The starting design was a 91-residue minibinder against an oxidoreductase from Enterobacteriaceae, of which the sequence here may be a single domain. All structures and outcomes are computational, so each change in binding is a prediction and was never measured.

Target: MSQVLLTGATGLVGGHLLRLLQNEPRISTIAAPTRRPLAPAEGVFNPHDPQLTDALAQVVDPVDIVFCCLGTTRREAGSKEAFVHADYTLVVDTALTGKRLGAQHMLVVSAMGANAHSPFFYNRVKGEMEAALIEQDWPRLTIARPSMLSGEREKKAGQ

Starting design: MTIEEVFEELEKLSKRKDGDIEPYSDFSATEFIIALAKLVLSLPFDFIKKDIVEFKDENGYFVSIILEDKNGKEKEIDVKLEDFLKALKKL

Predicted complex (target, then binder):
């Protein structure tokens, strides 16, 4: 039986994943740190803090698998710094938390076109995030690269 | 079938350069991630080192899998997600 760490549970993809995990007999507990509280649910530990890093720090029990769904919806480019924070920094923080708690497997949602050498900022940040996770030398790392249009065209690609 | 037998079967499919295009391009990003999460939960960790699963509109979804055997030797399998899912149902 596994304990999982899930970030991004308040997003569209993360919400669906949380429901999947709640119904999976092989999972005993879910740690789902968020910025805003989730509806209370049995088997779900939901530390919440407007600073996600502080919510994440409240997860202290061993973790077997990390599911990171941060940055799974397209976002308006309000600033490059905000994008890097959400799609790189918090992803790496999630990974480090899970790895320190013993996790052997991470699934991360990236994006099609992710490439650390891309001239396009979005693709480059995603590629750099992937490279950072690869350098962490996970026993198993799963990188999902959905279409960049998934958030706005979710009826076709994101649903 | 054992997981080893399933991956031997996938290795055979990886060698095929097939022009038959049956797209799964209509998967939503959510459906794609949920299917992949189910695979993560179903697979033993000891055998697969790294998965890269991409969404592609014209050729469907592909899964690139790096396996590491008991001696640390790596193999790469590159198959359509559809074929991967079919093979995994045999476990």
């Amino acid at each position: 039986m596994s304990q999982v760490l899930l970030t991004g549970a308040t997003g569209l993809v993360g919400g669906h994943l949380l429901r999947l995990l709640q119904n999976e007999p092989r999972i005993s507990t879910i740690a789902a740190p968020t910025r805003r509280p989730l509806a209370p649910a049995e088997g779900v530990f939901n530390p919440h803090d407007p600073q996600l890093t502080d919510a994440l720090a409240q997860v202290v029990d061993p973790v077997d698998i990390v599911f990171c769904c941060l940055g799974t919806t397209r976002r308006e480019a309000g600033s490059k710094e905000a994008f890097v924070h959400a799609d790189y920094t918090l992803v790496v923080d999630t990974a480090l938390t899970g790895k320190r708690l013993g996790a052997q497997h991470m699934l991360v949602v990236s994006a099609m076109g992710a490439n650390a050498h891309s001239p396009f900022f979005y693709n480059r940040v995603k590629g750099e995030m992937e490279a950072a996770l690869i350098e962490q030398d996970w026993p198993r790392l799963t990188i999902a690269r959905p279409s960049m249009l998934s958030g706005e065209r979710e009826k076709k690609a994101g649903q | 079938m054992t997981i080893e037998e399933v991956f031997e079967e996938l290795e055979k499919l990886s060698k095929r350069k097939d022009g038959d295009i049956e797209p799964y391009s209509d998967f939503s990003a959510t459906e794609f991630i949920i299917a992949l999460a189910k695979l993560v939960l179903s697979l033993p960790f000891d055998f697969i080192k790294k998965d890269i699963v991409e969404f592609k509109d014209e050729n469907g979804y592909f899964v690139s899998i790096i396996l590491e055997d008991k001696n640390g030797k790596e193999k790469e399998i590159d198959v359509k997600l559809e074929d991967f899912l079919k093979a995994l149902k045999k476990l």

The binder sat on the target through its second helix and first strand. On the helix, I33, I34, A37, V40 and L41 covered a mostly hydrophobic target surface including V13, L17, L20, L21, F67, L107 and V109, while F32 and L36 rested on target A144. The strand ran along target L141 to R145, with backbone hydrogen bonds from binder K49, D51, V53 and F55. Binder D51 and E54 added salt bridges to target R140 and R145, respectively.

Each step mutated the binder and was compared with the parent, the best design up to that point.

## Step 1: L36->D/F55->L

L36->D/F55->L was predicted to impair binding severely. Binder L36 had packed against target A144, and F55 against P146 and S147. The variant could not be placed reliably, so its contacts are unknown. Burying a carboxylate against alanine is a plausible cost, but the smaller residue at 55 may also have contributed. The starting design remained the parent.

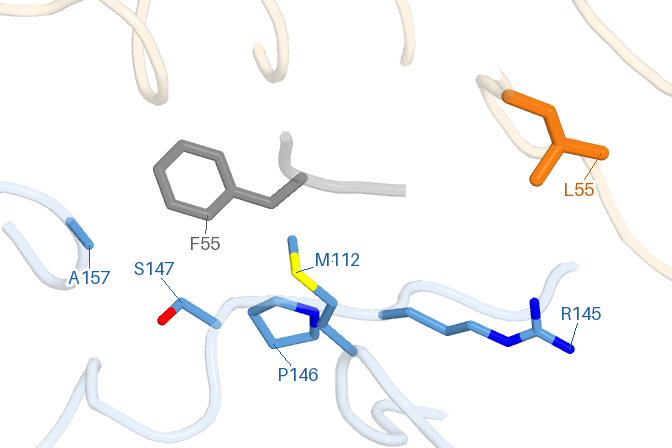
F55->L overlaid on the parent's pose near target R145, P146 and S147, with the old side chain gray, the new one orange and target residues blue. Only one of the repeated predictions is pictured each time, with dashes for its possible hydrogen bonds; the description keeps to bonds found in a majority of the models.

## Step 2: V53->F

With V53->F, predicted binding was greatly improved. Valine had contributed backbone hydrogen bonds to target I143 and R145. Phenylalanine kept these and also packed on target T142, while binder K49 gained a hydrogen bond to the backbone of target W138. The larger ring probably filled space beside the paired strands that valine could not reach. This variant became the parent.

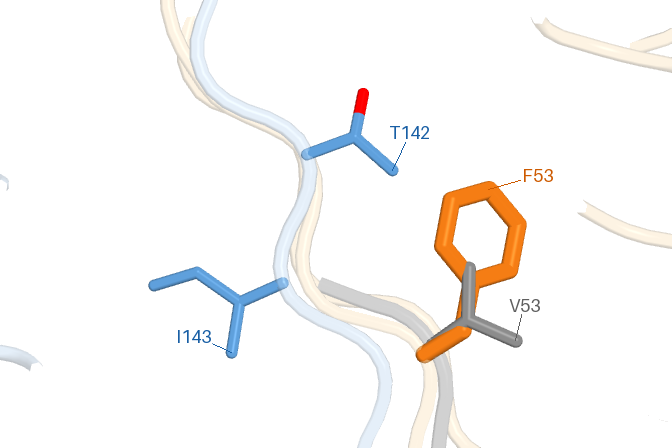
V53->F beside target T142 and I143.

## Step 3: E54->T

E54->T ranked far worse than the parent and was dropped. On the binder strand, E54 had packed on target M112 and R145, formed a salt bridge with R145 and hydrogen-bonded to the backbone of G113. No dependable model of the new complex emerged. Threonine is short and uncharged, so this parent may have relied on polar contacts that it could not replace.

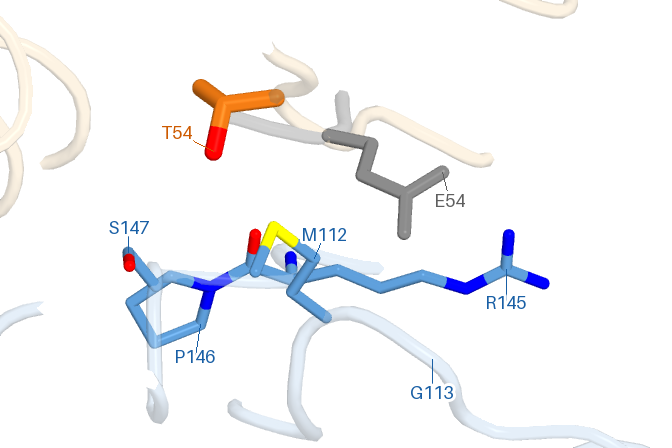
E54->T superimposed on the parent's pose, with target M112, G113 and R145.

## Step 4: K50->Q

Predicted affinity decreased sharply with K50->Q, and the parent was kept. Binder K50, on the strand, had packed against target I134, whereas glutamine only grazed I134 and L141. Lysine's long aliphatic stem may have suited this hydrophobic spot better, although the mutation also removed a positive charge.

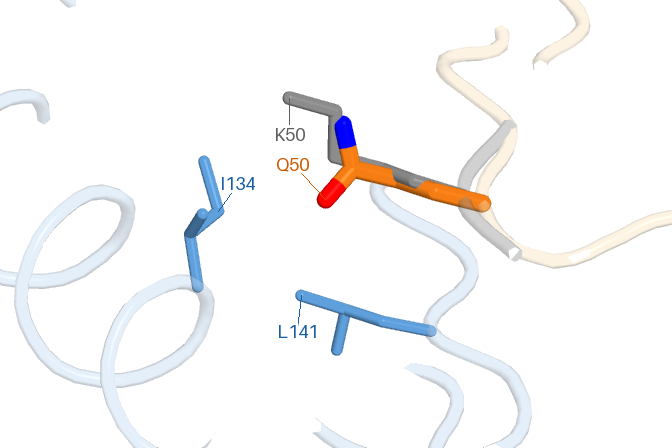
K50->Q next to target I134 and L141.

## Step 5: S42->V/L43->M

S42->V/L43->M was predicted to be highly damaging and was not adopted. Position 42, at the end of the binder helix, hardly met target R26 as either residue. In the following loop, L43 had only brushed target H105 and R140, while methionine packed on R140 and bonded to it through its backbone.

Binder P44 and F45 also gained backbone bonds to R140, and A29 reached target L149. However, binder L41 lost its bond to R26, I48 left R140 and K50 left I134. The loop seems to have rearranged at its neighbors' expense, though neither mutation could be singled out.

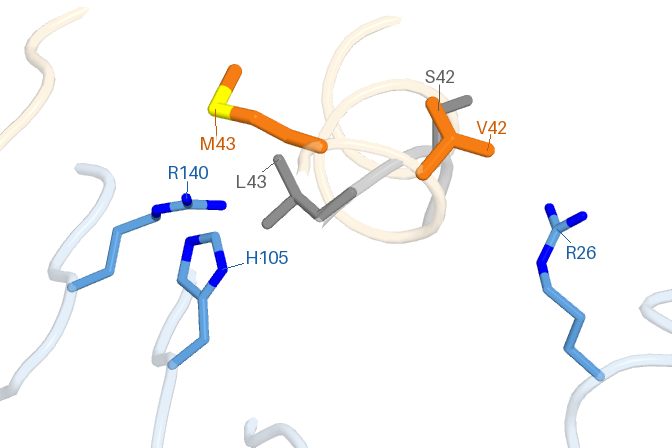
S42->V/L43->M with target R26, H105 and R140.

## Step 6: L43->M/F45->K/D51->I/E54->T

L43->M/F45->K/D51->I/E54->T was predicted to improve binding, and the set passed into the new parent. In the binder loop, M43 now packed on target H105. K45 lay against target R140, as F45 had, and added a backbone bond to it, while I48 lost its contact there.

On the strand, I51 gave up aspartate's salt bridge to target R140 and hydrogen bond to T142, but retained the backbone pairing and the packing on T142. T54 still packed on target M112 and R145 without glutamate's polar contacts. Isoleucine and threonine are beta-branched and favor strands, which may have offset these losses. No single mutation could take the credit, and since E54->T alone had been damaging, its effect apparently depended on its surroundings.

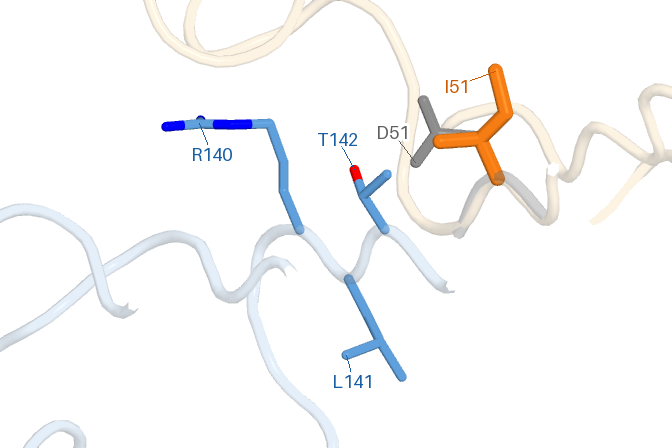
D51->I against target R140, L141 and T142.

## Step 7: K50->Q

On this parent, K50->Q ranked worse and was discarded. Glutamine packed on target I134 as lysine had, but neighboring binder K49 lost its hydrogen bond to the backbone of target W138. Lost packing therefore could not be the whole explanation for glutamine's cost. Lysine may also have helped hold this end of the strand in position.

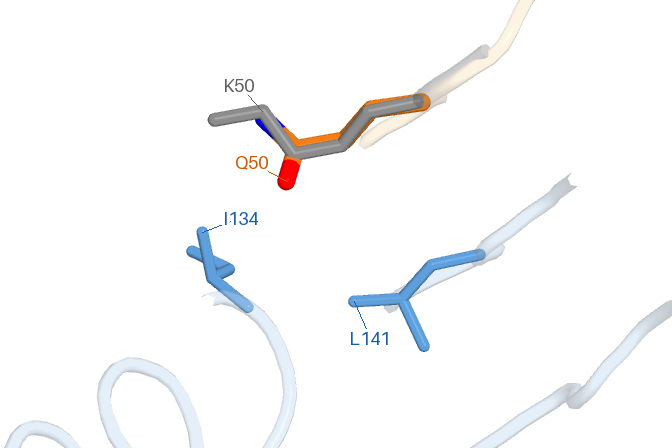
K50->Q in the step 6 parent, near target I134 and L141.

## Step 8: A29->T/S42->V

Predicted affinity increased with A29->T/S42->V, and both were carried forward. Near the start of the binder helix, A29 had made only glancing contact with target P146, L149 and E152. Threonine packed on P146 and hydrogen-bonded to S150 and the backbone of G151, a good match for a small side chain with both a methyl and a hydroxyl.

Nearby, binder F27 gained a backbone bond to target R153, and S28 and T30 engaged E154. Binder L41 lost its bond to target R26, and F55 its packing on L149. V42 remained marginal to R26, so the contacts pointed toward T29, although it was not tested alone.

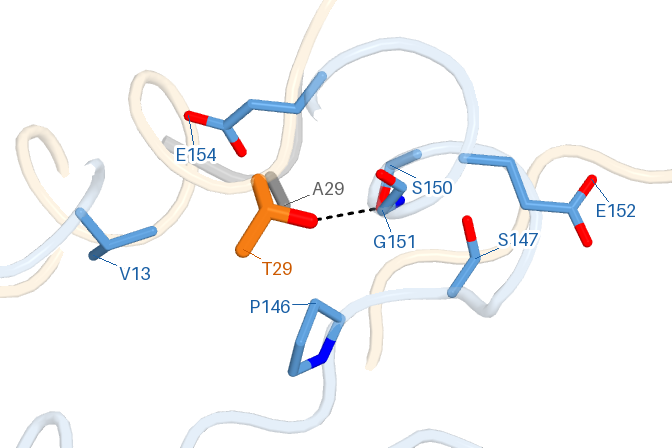
A29->T among target P146, S150, G151 and E154.

## Step 9: L10->I/K50->Q

Predicted binding was much reduced by L10->I/K50->Q, so the parent stayed. Position 10, in the binder's first helix, had no stable contact with the target before or after. Q50 exchanged packing on target I134 for contacts with T142 and backbone pairing with L141 and I143. That pairing had belonged to binder I51, suggesting that the strand had slipped by a residue.

Binder M43 and P44 gained contacts with target R140, but F27, S28 and T29 lost theirs with R153, E154 and G151. An indirect effect of L10->I could not be excluded.

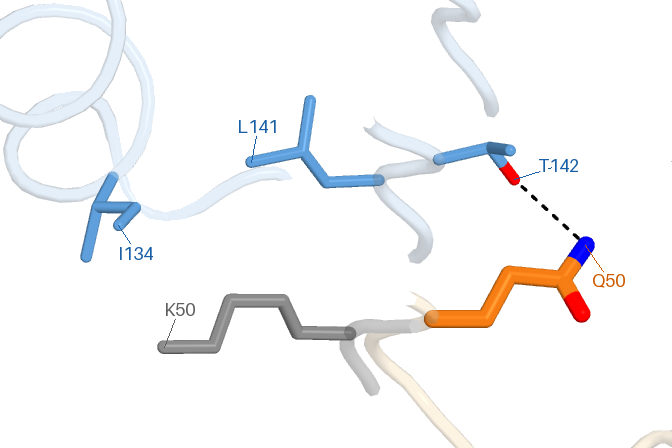
K50->Q with target I134, L141 and T142.

## Step 10: I34->L/K50->Q

I34->L/K50->Q ranked far worse and was set aside. Leucine covered the same target residues as isoleucine: H16, L17 and L20. Q50 again paired with target L141 and I143, and binder T29, F32 and I48 lost contacts with G151, R145 and R140. The same apparent slip with a different accompanying mutation implicated Q50, leaving the effect of L34 unresolved.

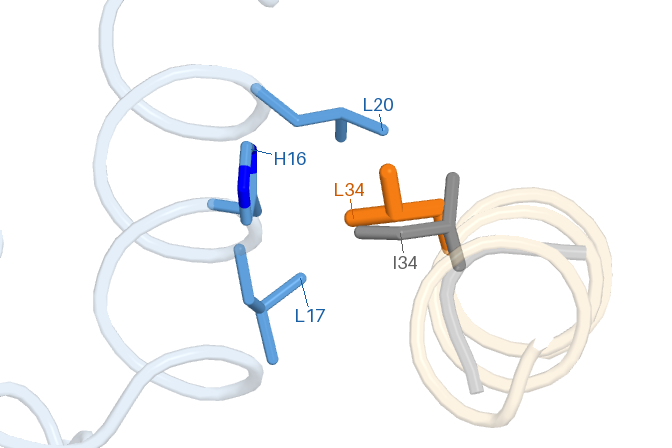
I34->L facing target H16, L17 and L20.

## Step 11: L41->A/K49->N/F53->Y/F55->M

L41->A/K49->N/F53->Y/F55->M was predicted to impair binding heavily, and none was retained. Binder L41 had packed among target L21, E24, I27 and F67, and K49 had formed a salt bridge with D137. F53 and F55 had rested on target T142 and S150.

The variant had no trustworthy placement on the target. Alanine would probably leave a hydrophobic gap and asparagine could not form the salt bridge, but these costs could not be separated from those of replacing the phenylalanines.

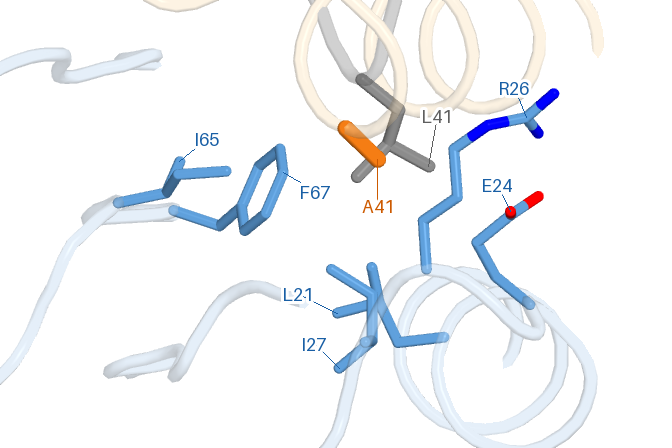
L41->A with target L21, E24, I27 and F67.

## Step 12: T30->Q/V40->T/I52->V/F55->L

For T30->Q/V40->T/I52->V/F55->L, predicted binding was reduced, and the parent stood. Q30 gained a hydrogen bond to target H16 but lacked threonine's bonds to E154, and binder residues 27 to 29 lost contacts with target G151, R153 and E154. V40 had packed on target F67, H105, L107 and T142, while T40 kept only F67, perhaps because a hydroxyl suited that largely nonpolar site poorly.

V52 preserved the packing on target I143 and R145, and L55 kept its backbone bond while lying on P146 and S147 instead of S150. The clearest losses were thus along the helix.

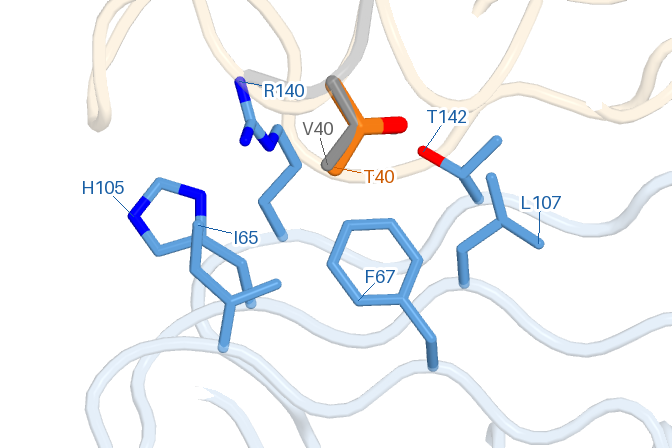
V40->T near target F67, H105, L107 and T142.

## Step 13: S28->Q/L41->W

A large decrease in predicted affinity followed S28->Q/L41->W, which was rejected. Just before the binder helix, Q28 lost serine's contact with target E154. W41 left target L21, kept E24, I27 and F67, and reached V4, R26 and I65.

Despite this wider footprint, binder T29 lost its bonds to target S150 and G151, and F27 its bond to R153. The bulky ring may have shifted the helix, or glutamine may have disturbed that end directly.

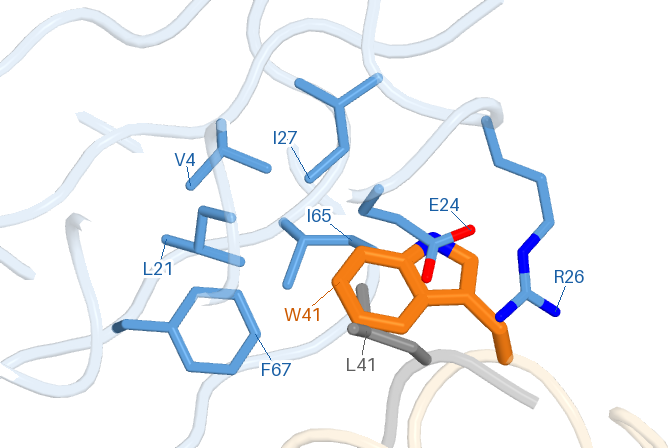
L41->W surrounded by target V4, L21, R26, I27, I65 and F67.

## Step 14: F32->Y/I34->F/K45->R/K56->A

F32->Y/I34->F/K45->R/K56->A was predicted to be very damaging and left the parent unchanged. Y32 kept target P146 but lost A144 and R145, and F34 kept L20 but lost H16 and L17. R45 reproduced lysine's contacts with target R140, while A56 scarcely reached M112, on which lysine had packed.

Binder F27, T29 and L41 also lost contacts. The larger side chains may have kept the helix from seating closely, though the individual effects were unresolved.

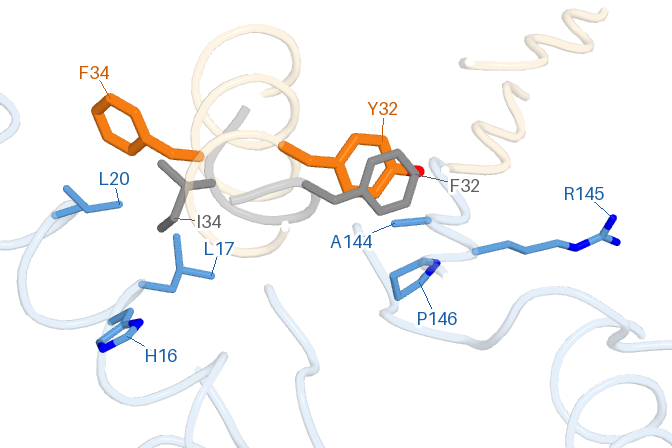
F32->Y/I34->F against target H16, L17, L20 and A144 to P146.

## Step 15: E31->K/I52->T

E31->K/I52->T ranked worse and was not kept. Helix position 31 made no lasting contact with the target in either form, and T52 packed on target I143 and R145 just as isoleucine had. Binder V40, K50 and F55 gained packing, while F27, S28 and F32 lost contacts with target R153, E154 and R145. The mutated residues' own contacts did not explain the result.

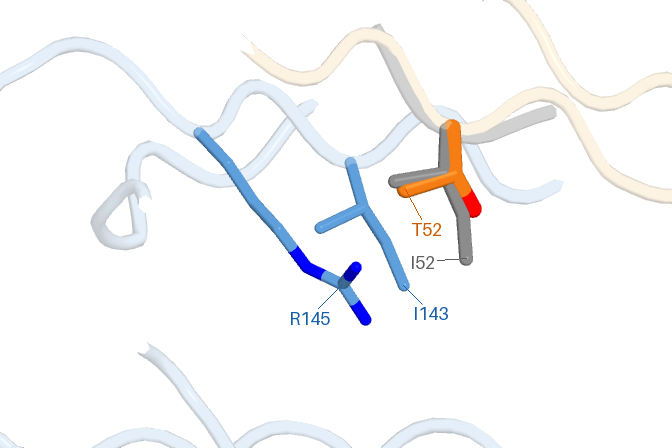
I52->T alongside target I143 and R145.

## The final design

The best design came from step 8 and carried A29->T/S42->V/L43->M/F45->K/D51->I/F53 in place of V53, together with E54->T. It ranked far better than the start, and its interface was predicted with confidence.

Final design: MTIEEVFEELEKLSKRKDGDIEPYSDFSTTEFIIALAKLVLVMPKDFIKKIIFTFKDENGYFVSIILEDKNGKEKEIDVKLEDFLKALKKL

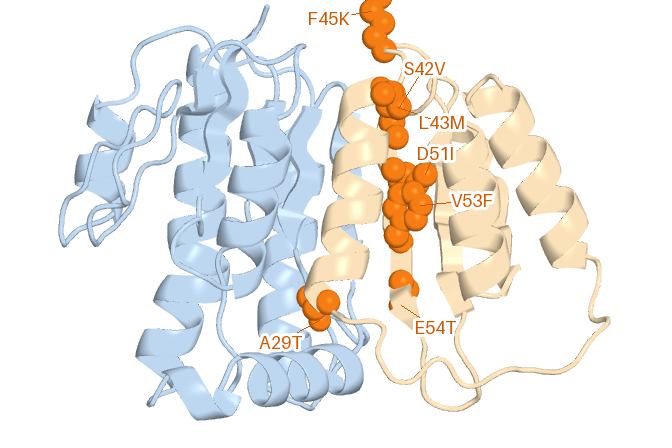
The whole final complex, with the target pale blue, the binder pale orange and side chains that differ from the start as orange spheres.

## What the target wants

The predictions favored a closely fitting hydrophobic helix beside a strand paired with target L141 to R145. On the binder helix, that meant F32 and L36 over target A144, I33 and I34 over the target's V13 to L20 helix, and A37, V40 and L41 around F67. Variants that added charge or polarity to this face, or substantially changed side-chain size, ranked worse, though always alongside other mutations. At the start of the helix, the favored design had small hydroxyl-bearing residues at 28 to 30 meeting target S150, G151 and E154, a network that frayed in many poorer variants.

On the binder strand, the clearest preferences were phenylalanine at 53 over target T142 and lysine at 50 beside I134, with K49 reaching D137 in the best model. The starting salt bridges to target R140 and R145 were dispensable when M43, K45, I51 and T54 came together. The predictions argued against glutamine at 50, against introducing T54 alone, and against bulk or extra contacts gained at the expense of the helix's seating or the strand's register.